Shaping a minibinder against a DUF86 protein

The target is a DUF86 domain-containing protein from Pseudomonadota.

Target sequence: MDHQALINAFDQVDEQIIDLERILNERKSLPLLATVAHAMALTKQLIIAYIVDVGVKEIPSVDSDLLDVFKALVKSDPSWNTIRDNCRELVYYHNCITMERLDALPDNPEKMAVRTLRHLYLFMKTRCMREERLEMA

Starting binder: MKKRKRLSKEERKEAIKTAVKRLKRFYREYKAVSSNPEQIEKFKQELKLALEIYFKKYGFSDEELEREVEKLLKL

Predicted starting complex, target first:
């Protein structure tokens, strides 16, 4: 089975995470709402790429909410519930920002969003390696 | 892996060492971004399973797997 689209998605997201991490190391902060939205979009990209690679017929739209995309992932394999709280964390940050509840956010929420995205990336990549969809070496 | 590779014994050992080194790095990176002990433990299990599949694919001994898993889990 050809996994090239999955490989490309993970490589592309990794490049963007590295760039975000570099900016955080060199600067005070990233723009809050844009960074959280970006982290959510990259998470959806990974999940959808996985769902497509597995070959499930019901593929969520990229325009769907992150939690709806995540529900499709869990529906095919409930073991993905391990990363549910990480997905909920990103949605929580986004909701707090859009509802003007900045007092409910942790310190440096843009940094936390990037950290959560790196977490999701590593977990999903390791699962894809276990499933022999990505190369281990 | 899309095509079968015919690797020498020495090439297989080197490939496994590279894979283990990469997974040890992943474990360290994961711990740096996670504070949830349950998630860290689940991630360790995923790494162990990935190594088992890799070792099975290349036919290396259970003893070598146990040693490398112990090194990984010790981090």
């Amino acid at each position: 089975m050809d996994h090239q689209a999955l490989i490309n998605a993970f490589d592309q997201v990794d490049e963007q995470i590295i760039d975000l991490e570099r900016i955080l190391n060199e600067r005070k902060s990233l723009p809050l709402l844009a960074t959280v939205a970006h982290a959510m979009a990259l998470t959806k990209q990974l999940i959808i790429a996985y769902i497509v690679d597995v070959g499930v017929k019901e593929i969520p739209s990229v325009d769907s909410d992150l939690l709806d995309v995540f529900k499709a992932l869990v529906k095919s394999d409930p073991s993905w519930n391990t990363i549910r709280d990480n997905c909920r964390e990103l949605v929580y940050y986004h909701n707090c920002i859009t509802m003007e509840r900045l007092d409910a956010l942790p310190d440096n929420p843009e940094k936390m969003a990037v950290r959560t995205l790196r977490h999701l990336y590593l977990f999903m990549k390791t699962r894809c390696m276990r499933e022999e969809r990505l190369e281990m070496a | 892996m899309k095509k079968r590779k015919r690797l020498s014994k020495e090439e297989r050992k080197e490939a496994i060492k590279t894979a283990v080194k990469r997974l040890k790095r992943f474990y360290r990176e994961y711990k740096a971004v996670s504070s949830n002990p349950e998630q860290i433990e689940k991630f360790k299990q995923e790494l162990k399973l990935a190594l088992e599949i890799y070792f099975k694919k290349y036919g290396f001994s259970d003893e070598e797997l146990e040693r490398e898993v112990e090194k990984l889990l010790k981090l």

All structures here are models, and the effects on binding are estimates that no experiment has tested.

We begin with Tyr30Ser and Gln39Thr in the binder. Tyr30, on the first helix, lies against target His119, Leu122 and Phe123. Both it and Gln39, on the second helix, hydrogen-bond to His119, and Gln39 also bonds to target Thr82 and Asn86. The variant is predicted to bind worse, with no reliable placement. Shorter side chains probably cannot reach these partners.

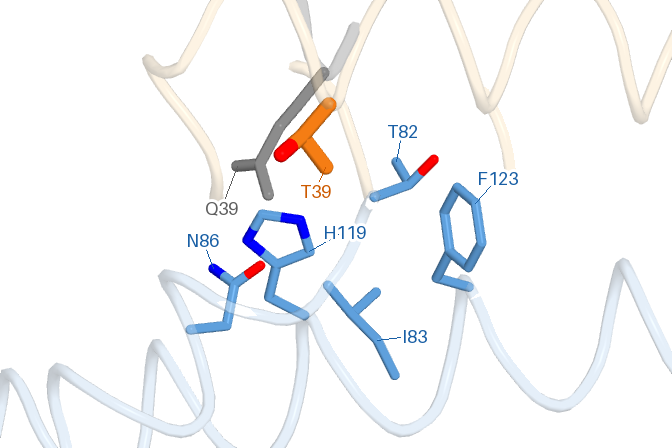
Gln39Thr overlaid on the parent near Thr82, Asn86 and His119, with the old side chain gray, the new one orange and target residues blue. These views use one predicted model apiece and draw its polar contacts as dashes; the description keeps to bonds found in a majority of the models.

The starting design remains the parent, our best so far, and receives Arg22Ala, Phe26Ile, Leu47Ile and Lys57Asp. On the target, Arg22 bonds to the backbone of Met136 and Ala137, Phe26 covers Leu122, Lys125 and Met129, Leu47 meets Thr126, and Lys57 grazes Glu132. The calculation disfavors this set. Its pose is uncertain, and no single change can be blamed.

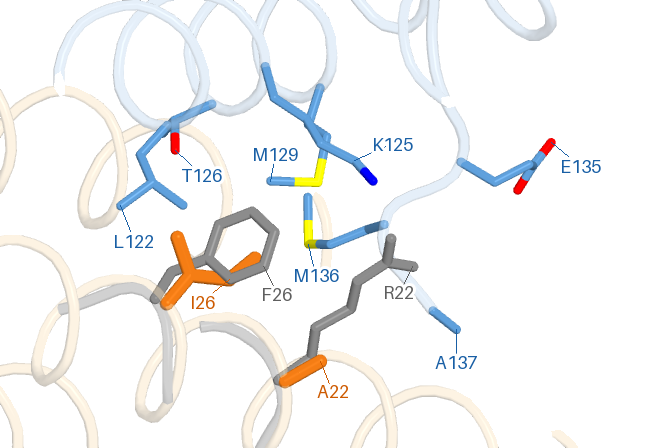
Phe26Ile and Arg22Ala overlaid on the parent near Leu122, Met129 and Met136.

Next come Ala19Val, Val33Tyr, Gln39Leu and Glu46Tyr. Ala19 touches target Met136, Val33 sits against Arg118 and His119, Gln39 supplies its hydrogen bonds, and Glu46 forms salt bridges with target Arg127 and Arg130. The modelled interaction gets weaker, and no clear pose emerges. Leucine and tyrosine cannot reproduce those polar pairings, which may be the cost.

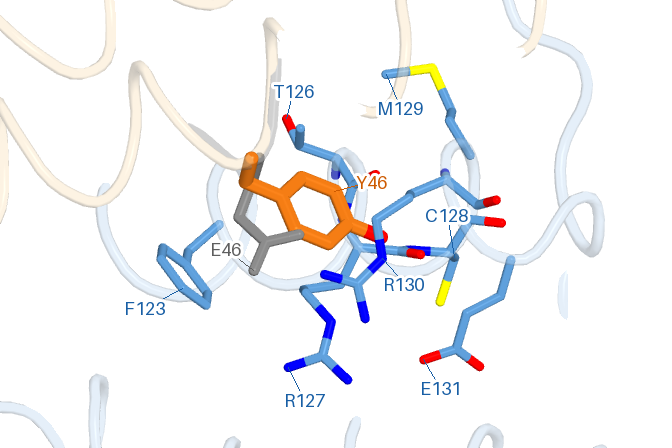
Glu46Tyr overlaid on the parent near Phe123, Arg127 and Arg130.

Met1Ser and Arg22Tyr alter a terminus with no steady contact and the arginine holding the target's tail. The pair is expected to reduce affinity. Without a dependable pose, we can only suspect the lost backbone bonds.

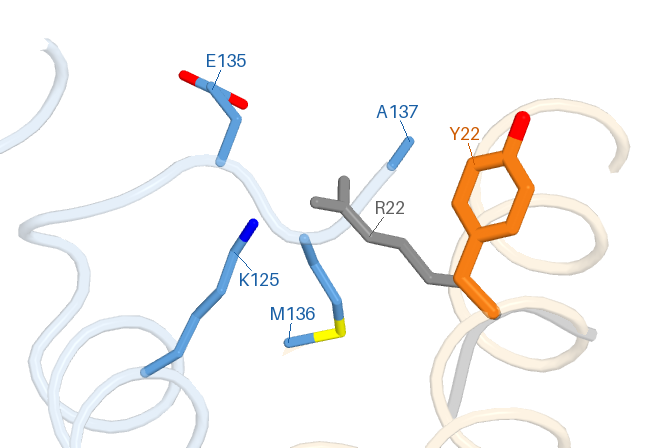
Arg22Tyr overlaid on the parent near Lys125, Met136 and Ala137.

With Leu51Lys and Tyr54Trp we turn to the second helix, where Leu51 brushes target Met136 and Tyr54 rests on it. This design is predicted to bind worse and docks ambiguously. Tryptophan may be too bulky, or lysine may disturb the binder's own packing.

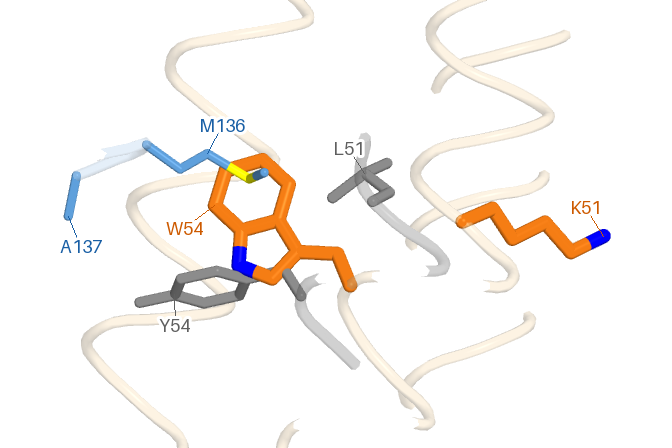
Tyr54Trp and Leu51Lys overlaid on the parent near Met136 and Ala137.

Now consider Tyr30Gln, Ala32Thr, Leu49Val and Ala50Gln. Tyr30 covers the target's His119 patch, Ala32 skims Arg115, and Leu49 and Ala50 lie against Arg130. The combination is disfavored, with its placement unresolved. Losing the aromatic ring is one plausible cause.

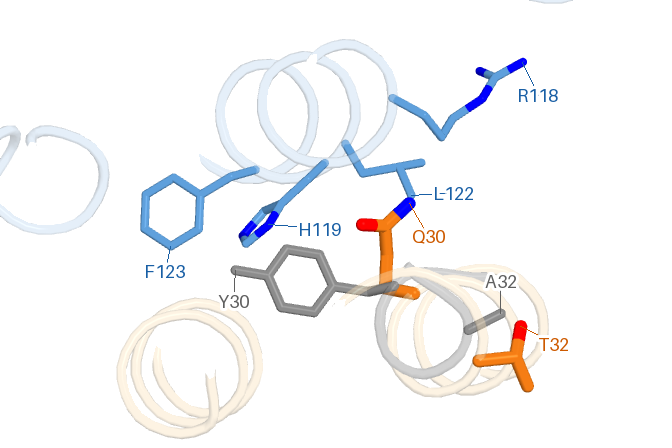
Tyr30Gln and Ala32Thr overlaid on the parent near His119, Leu122 and Phe123.

The next step combines Leu23Gln, Phe43Asn, Glu46Leu and Ile53Trp. Leu23 touches target Met136, Phe43 covers Leu122, Phe123 and Thr126, Glu46 pairs with the two arginines, and Ile53 meets Arg130 and Glu132. Predicted binding worsens, and no trustworthy pose results. Polar groups replace greasy ones while a greasy one replaces a charge, likely a poor match on both counts.

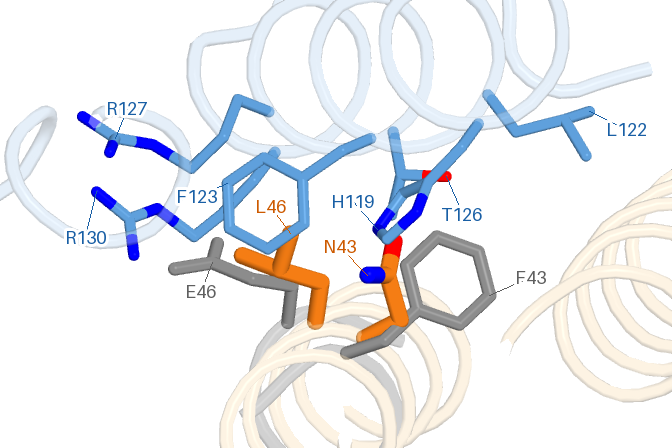
Glu46Leu and Phe43Asn overlaid on the parent near Leu122, Phe123, Arg127 and Arg130.

Tyr30Arg and Ala50Gly replace the ring on target His119 and the methyl group on target Arg130. The modelled interaction weakens, leaving the pose in doubt. Arginine may suit this partly hydrophobic patch poorly, and glycine tends to loosen a helix.

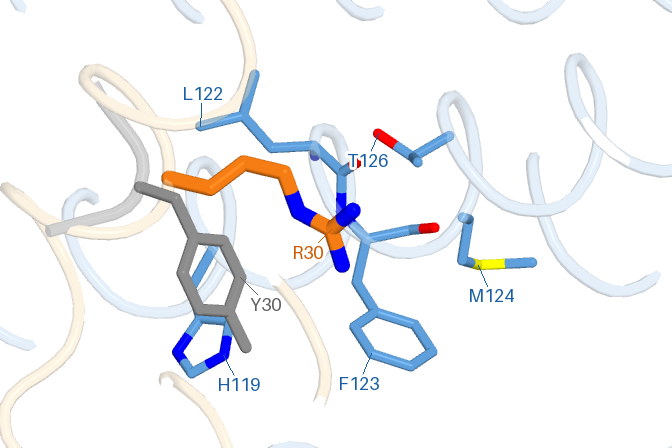
Tyr30Arg overlaid on the parent near His119, Leu122 and Phe123.

Take Thr18Phe, Phe26Ser, Ala32Arg and Lys42Met. Thr18 and Ala32 only graze target Ala137 and Arg115, Phe26 spans Leu122, Lys125 and Met129, and Lys42 touches Thr82. Predicted binding is about unchanged, so the parent stays. Ser26 gives up most of the ring's contacts and Met42 keeps Thr82, while Phe18 settles on Ala137 and binder Lys57 gains a salt bridge to target Glu135. Gains may offset losses, or the ring at 26 may be dispensable.

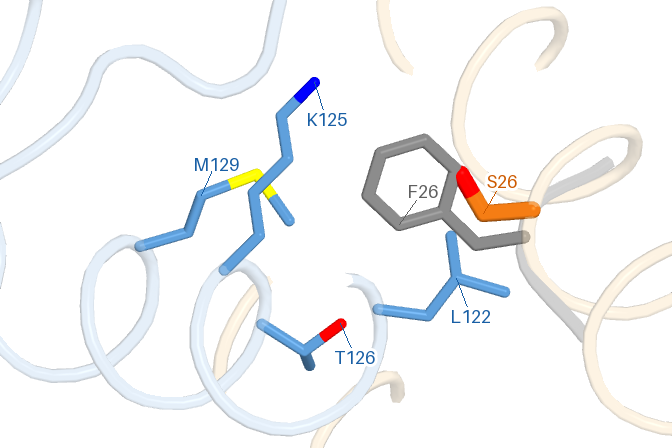
Phe26Ser beside Leu122, Lys125 and Met129.

Then we have Met1Ile, Arg22Ala, Glu29Ser and Ser35Pro. Only Arg22 has a substantial contact, on the target's tail, though Glu29 brushes target Leu122. The set is expected to reduce affinity and has no settled pose. Alanine again removes the backbone bonds from 22, although proline could also distort the binder's loop.

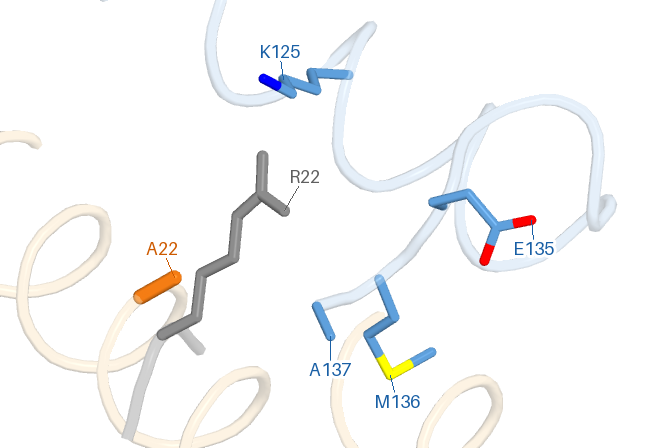
Arg22Ala overlaid on the parent near Lys125, Met136 and Ala137.

Tyr30Phe and Ile53Arg remove the hydroxyl that bonds to target His119 and replace the isoleucine beside target Arg130 and Glu132. This variant is predicted to bind far better and becomes the parent. Phe30 still lies on His119 and Leu122, and Arg53 forms a salt bridge with Glu132, while binder Gln39 loses its bonds to Thr82 and His119. The ring seems to matter more than the hydroxyl, and the new charge suits its acidic neighbor, but the two changes share the credit.

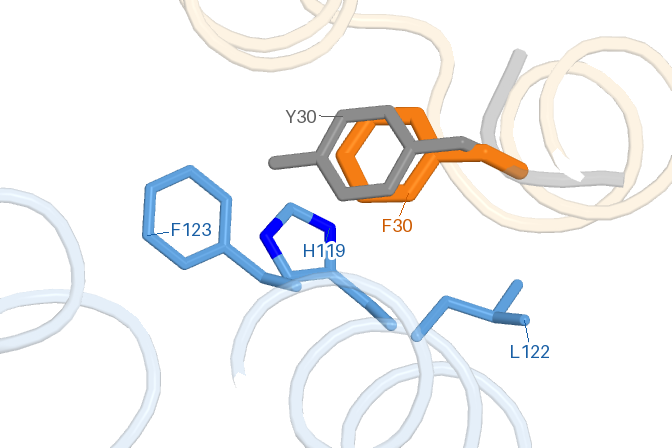
Tyr30Phe beside His119, Leu122 and Phe123.

Onto this parent go Arg22His, Phe26Ile, Ser34Thr and Tyr54Lys. Arg22 bonds to the backbone of target Met136 but sits near the like-charged Lys125. Phe26 spans Leu122 to Met129, Ser34 skims His119, and Tyr54 rests on Met136. The calculation favors the set, and all four are carried forward. His22 keeps the backbone bond, probably with less repulsion, and Thr34 adds a hydrogen bond to His119. Ile26 retains only Met129, and Lys54 still touches Met136.

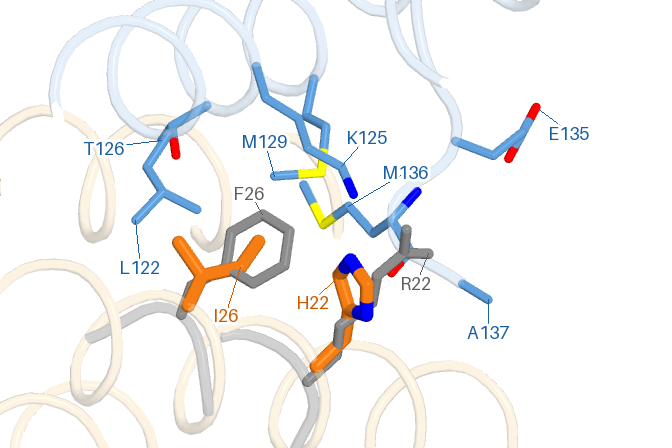
Arg22His and Phe26Ile beside Lys125, Met129 and Met136.

We move to Leu23Ile, Glu46Gln, Leu49Arg and Ala50Met. Leu23 touches target Met136, Glu46 bridges Arg127 and Arg130, and Leu49 and Ala50 flank Arg130. The modelled interaction gets much weaker. Ile23 keeps its contact and Met50 reaches more of the target, but Gln46 forms no salt bridges and Arg49 puts a positive charge beside Arg130. Extra packing apparently cannot repay the poorer charge match.

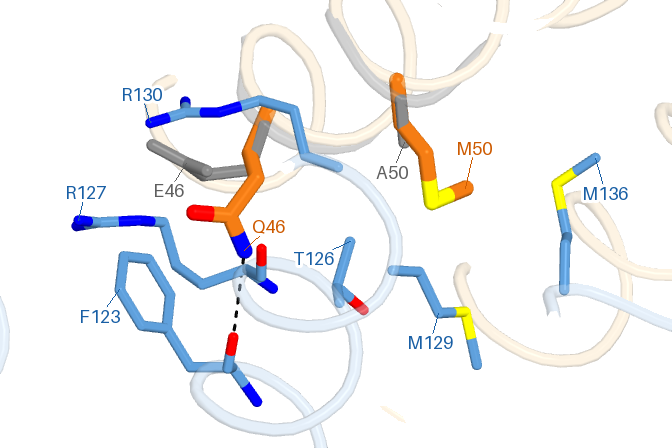
Glu46Gln and Ala50Met beside Arg127, Met129 and Arg130.

Ile26Leu, Phe43Leu, Glu46Ala and Leu49Phe follow. Ile26 meets target Met129, Phe43 covers Leu122, Phe123 and Thr126, and Glu46 and Leu49 both engage Arg130. The design is predicted to bind far worse and cannot be placed reliably. Losing the central ring and the acid together is a likely reason.

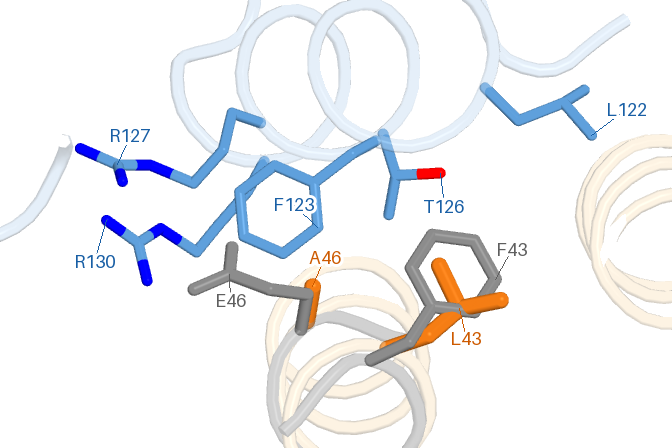
Glu46Ala and Phe43Leu overlaid on the parent near Phe123, Arg127 and Arg130.

In Met1Leu, Glu14Lys, Ala15Leu and Gln39Ser, only Gln39 starts with a steady contact, against target His119. These changes are expected to enhance affinity, and they give us a new parent. Ser39 hardly reaches His119, and the other three still make no lasting contact. Elsewhere, binder Leu23 gains target Met129 and binder Lys54 pairs with target Glu135. The benefit may be indirect, since the changed residues' contacts do not explain it.

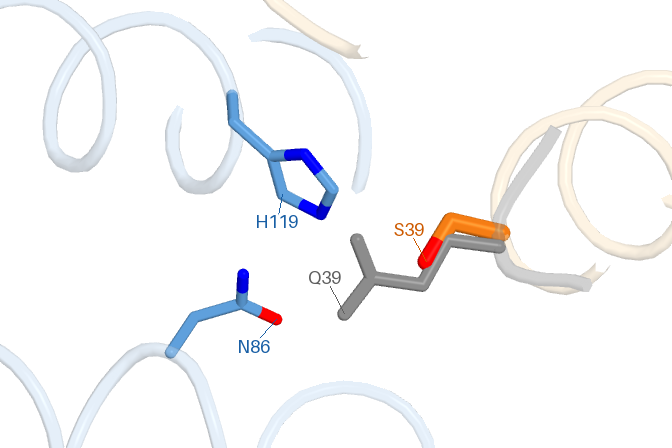
Gln39Ser beside Asn86 and His119.

Consider Ala19Pro, Glu46Ala, Phe55Trp and Lys57Arg. Ala19 touches target Met136 and Phe55 grazes it, Glu46 holds the arginine pair, and Lys57 now bridges to target Glu132. The calculation strongly disfavors this variant and finds no convincing pose. The acid is gone again, and proline may also kink the first helix.

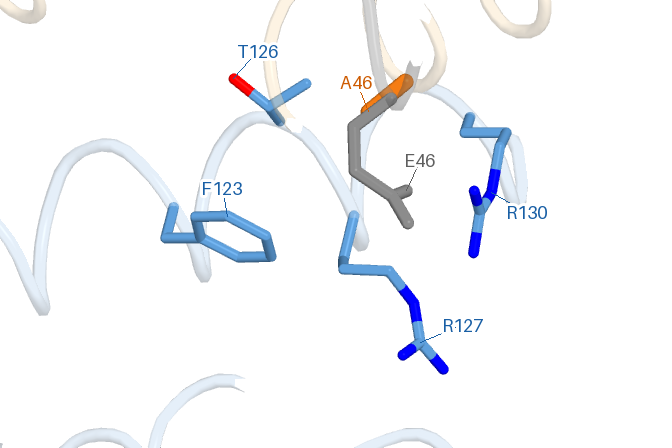
Glu46Ala beside Phe123, Arg127 and Arg130.

Phe43Ala, Glu46Ser, Leu47Arg and Arg53Gln all fall on the second helix. Phe43 and Leu47 meet at target Thr126, while Glu46 and Arg53 pair with the target's arginines and Glu132, respectively. Affinity is expected to drop sharply, and the pose is undetermined. Packing and charge pairing probably suffer together.

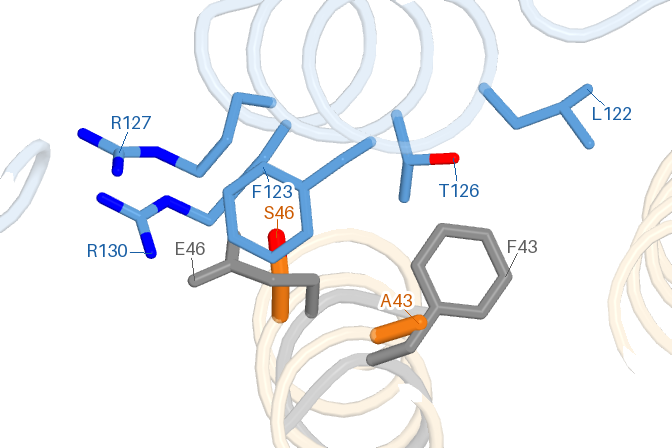
Glu46Ser and Phe43Ala overlaid on the parent near Phe123, Thr126, Arg127 and Arg130.

Leu47Ile and Lys57Arg alter the contact with target Thr126 and the salt bridge to target Glu132. The pair is predicted to bind worse. Arg57 keeps the bridge, but Ile47 nearly loses Thr126. Despite some new packing from the first helix, the binder's Thr34 hydrogen bond, Lys54 salt bridge and Leu23 contact with Met129 disappear. Isoleucine's different branching may shift how the helices sit.

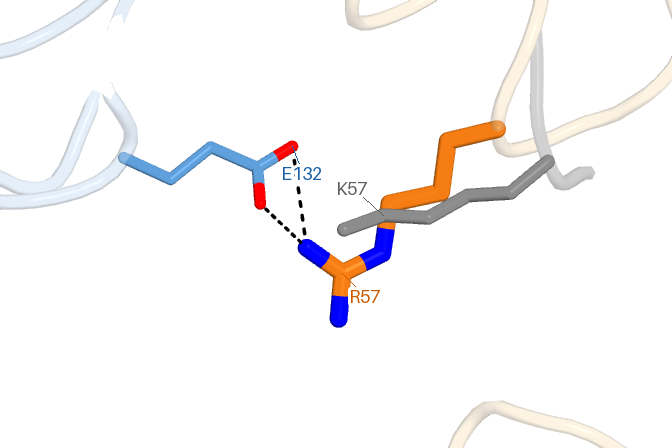
Lys57Arg beside Glu132.

The best design overall is therefore the parent that gained Met1Leu, Glu14Lys, Ala15Leu and Gln39Ser. It also carries Tyr30Phe, Ile53Arg, Arg22His, Phe26Ile, Ser34Thr and Tyr54Lys. It is predicted to bind far better than the start, with a confidently modelled interface.

Final binder: LKKRKRLSKEERKKLIKTAVKHLKRIYREFKAVTSNPESIEKFKQELKLALERKFKKYGFSDEELEREVEKLLKL

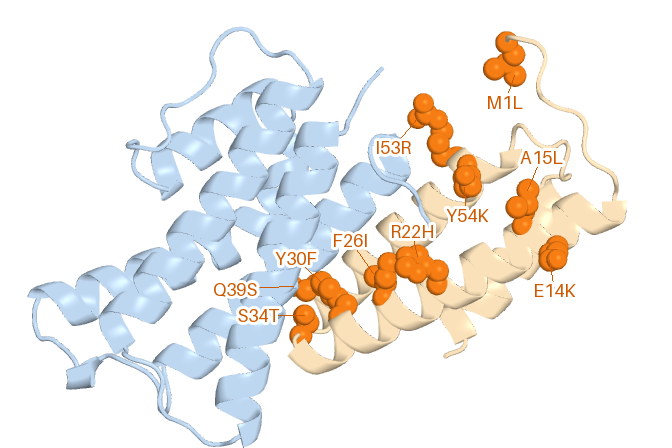
The final complex, with the target pale blue, the binder pale orange and side chains that differ from the start as orange spheres.

So what does this target want? Since changes always came in groups, each preference is an inference. The predictions favor phenylalanines at binder positions 30 and 43 over the target's His119, Leu122 and Phe123, with Leu47 on Thr126. They favor glutamate at 46 facing target Arg127 and Arg130, as every variant that replaced it fared worse. Farther along, they favor positive side chains at binder 53, 54 and 57 for target Glu132 and Glu135.

Around target Met129 and Met136, the favored binder offers Ala19, Leu23 and a histidine at 22 that bonds to the backbone. Binder Thr34 supplies a hydrogen bond to target His119, while positions 26 and 39 can accept smaller residues. The calculations argue against losing the rings at 30 or 43, removing the acid at 46, putting alanine or tyrosine at 22, and placing a positive charge beside target Arg130.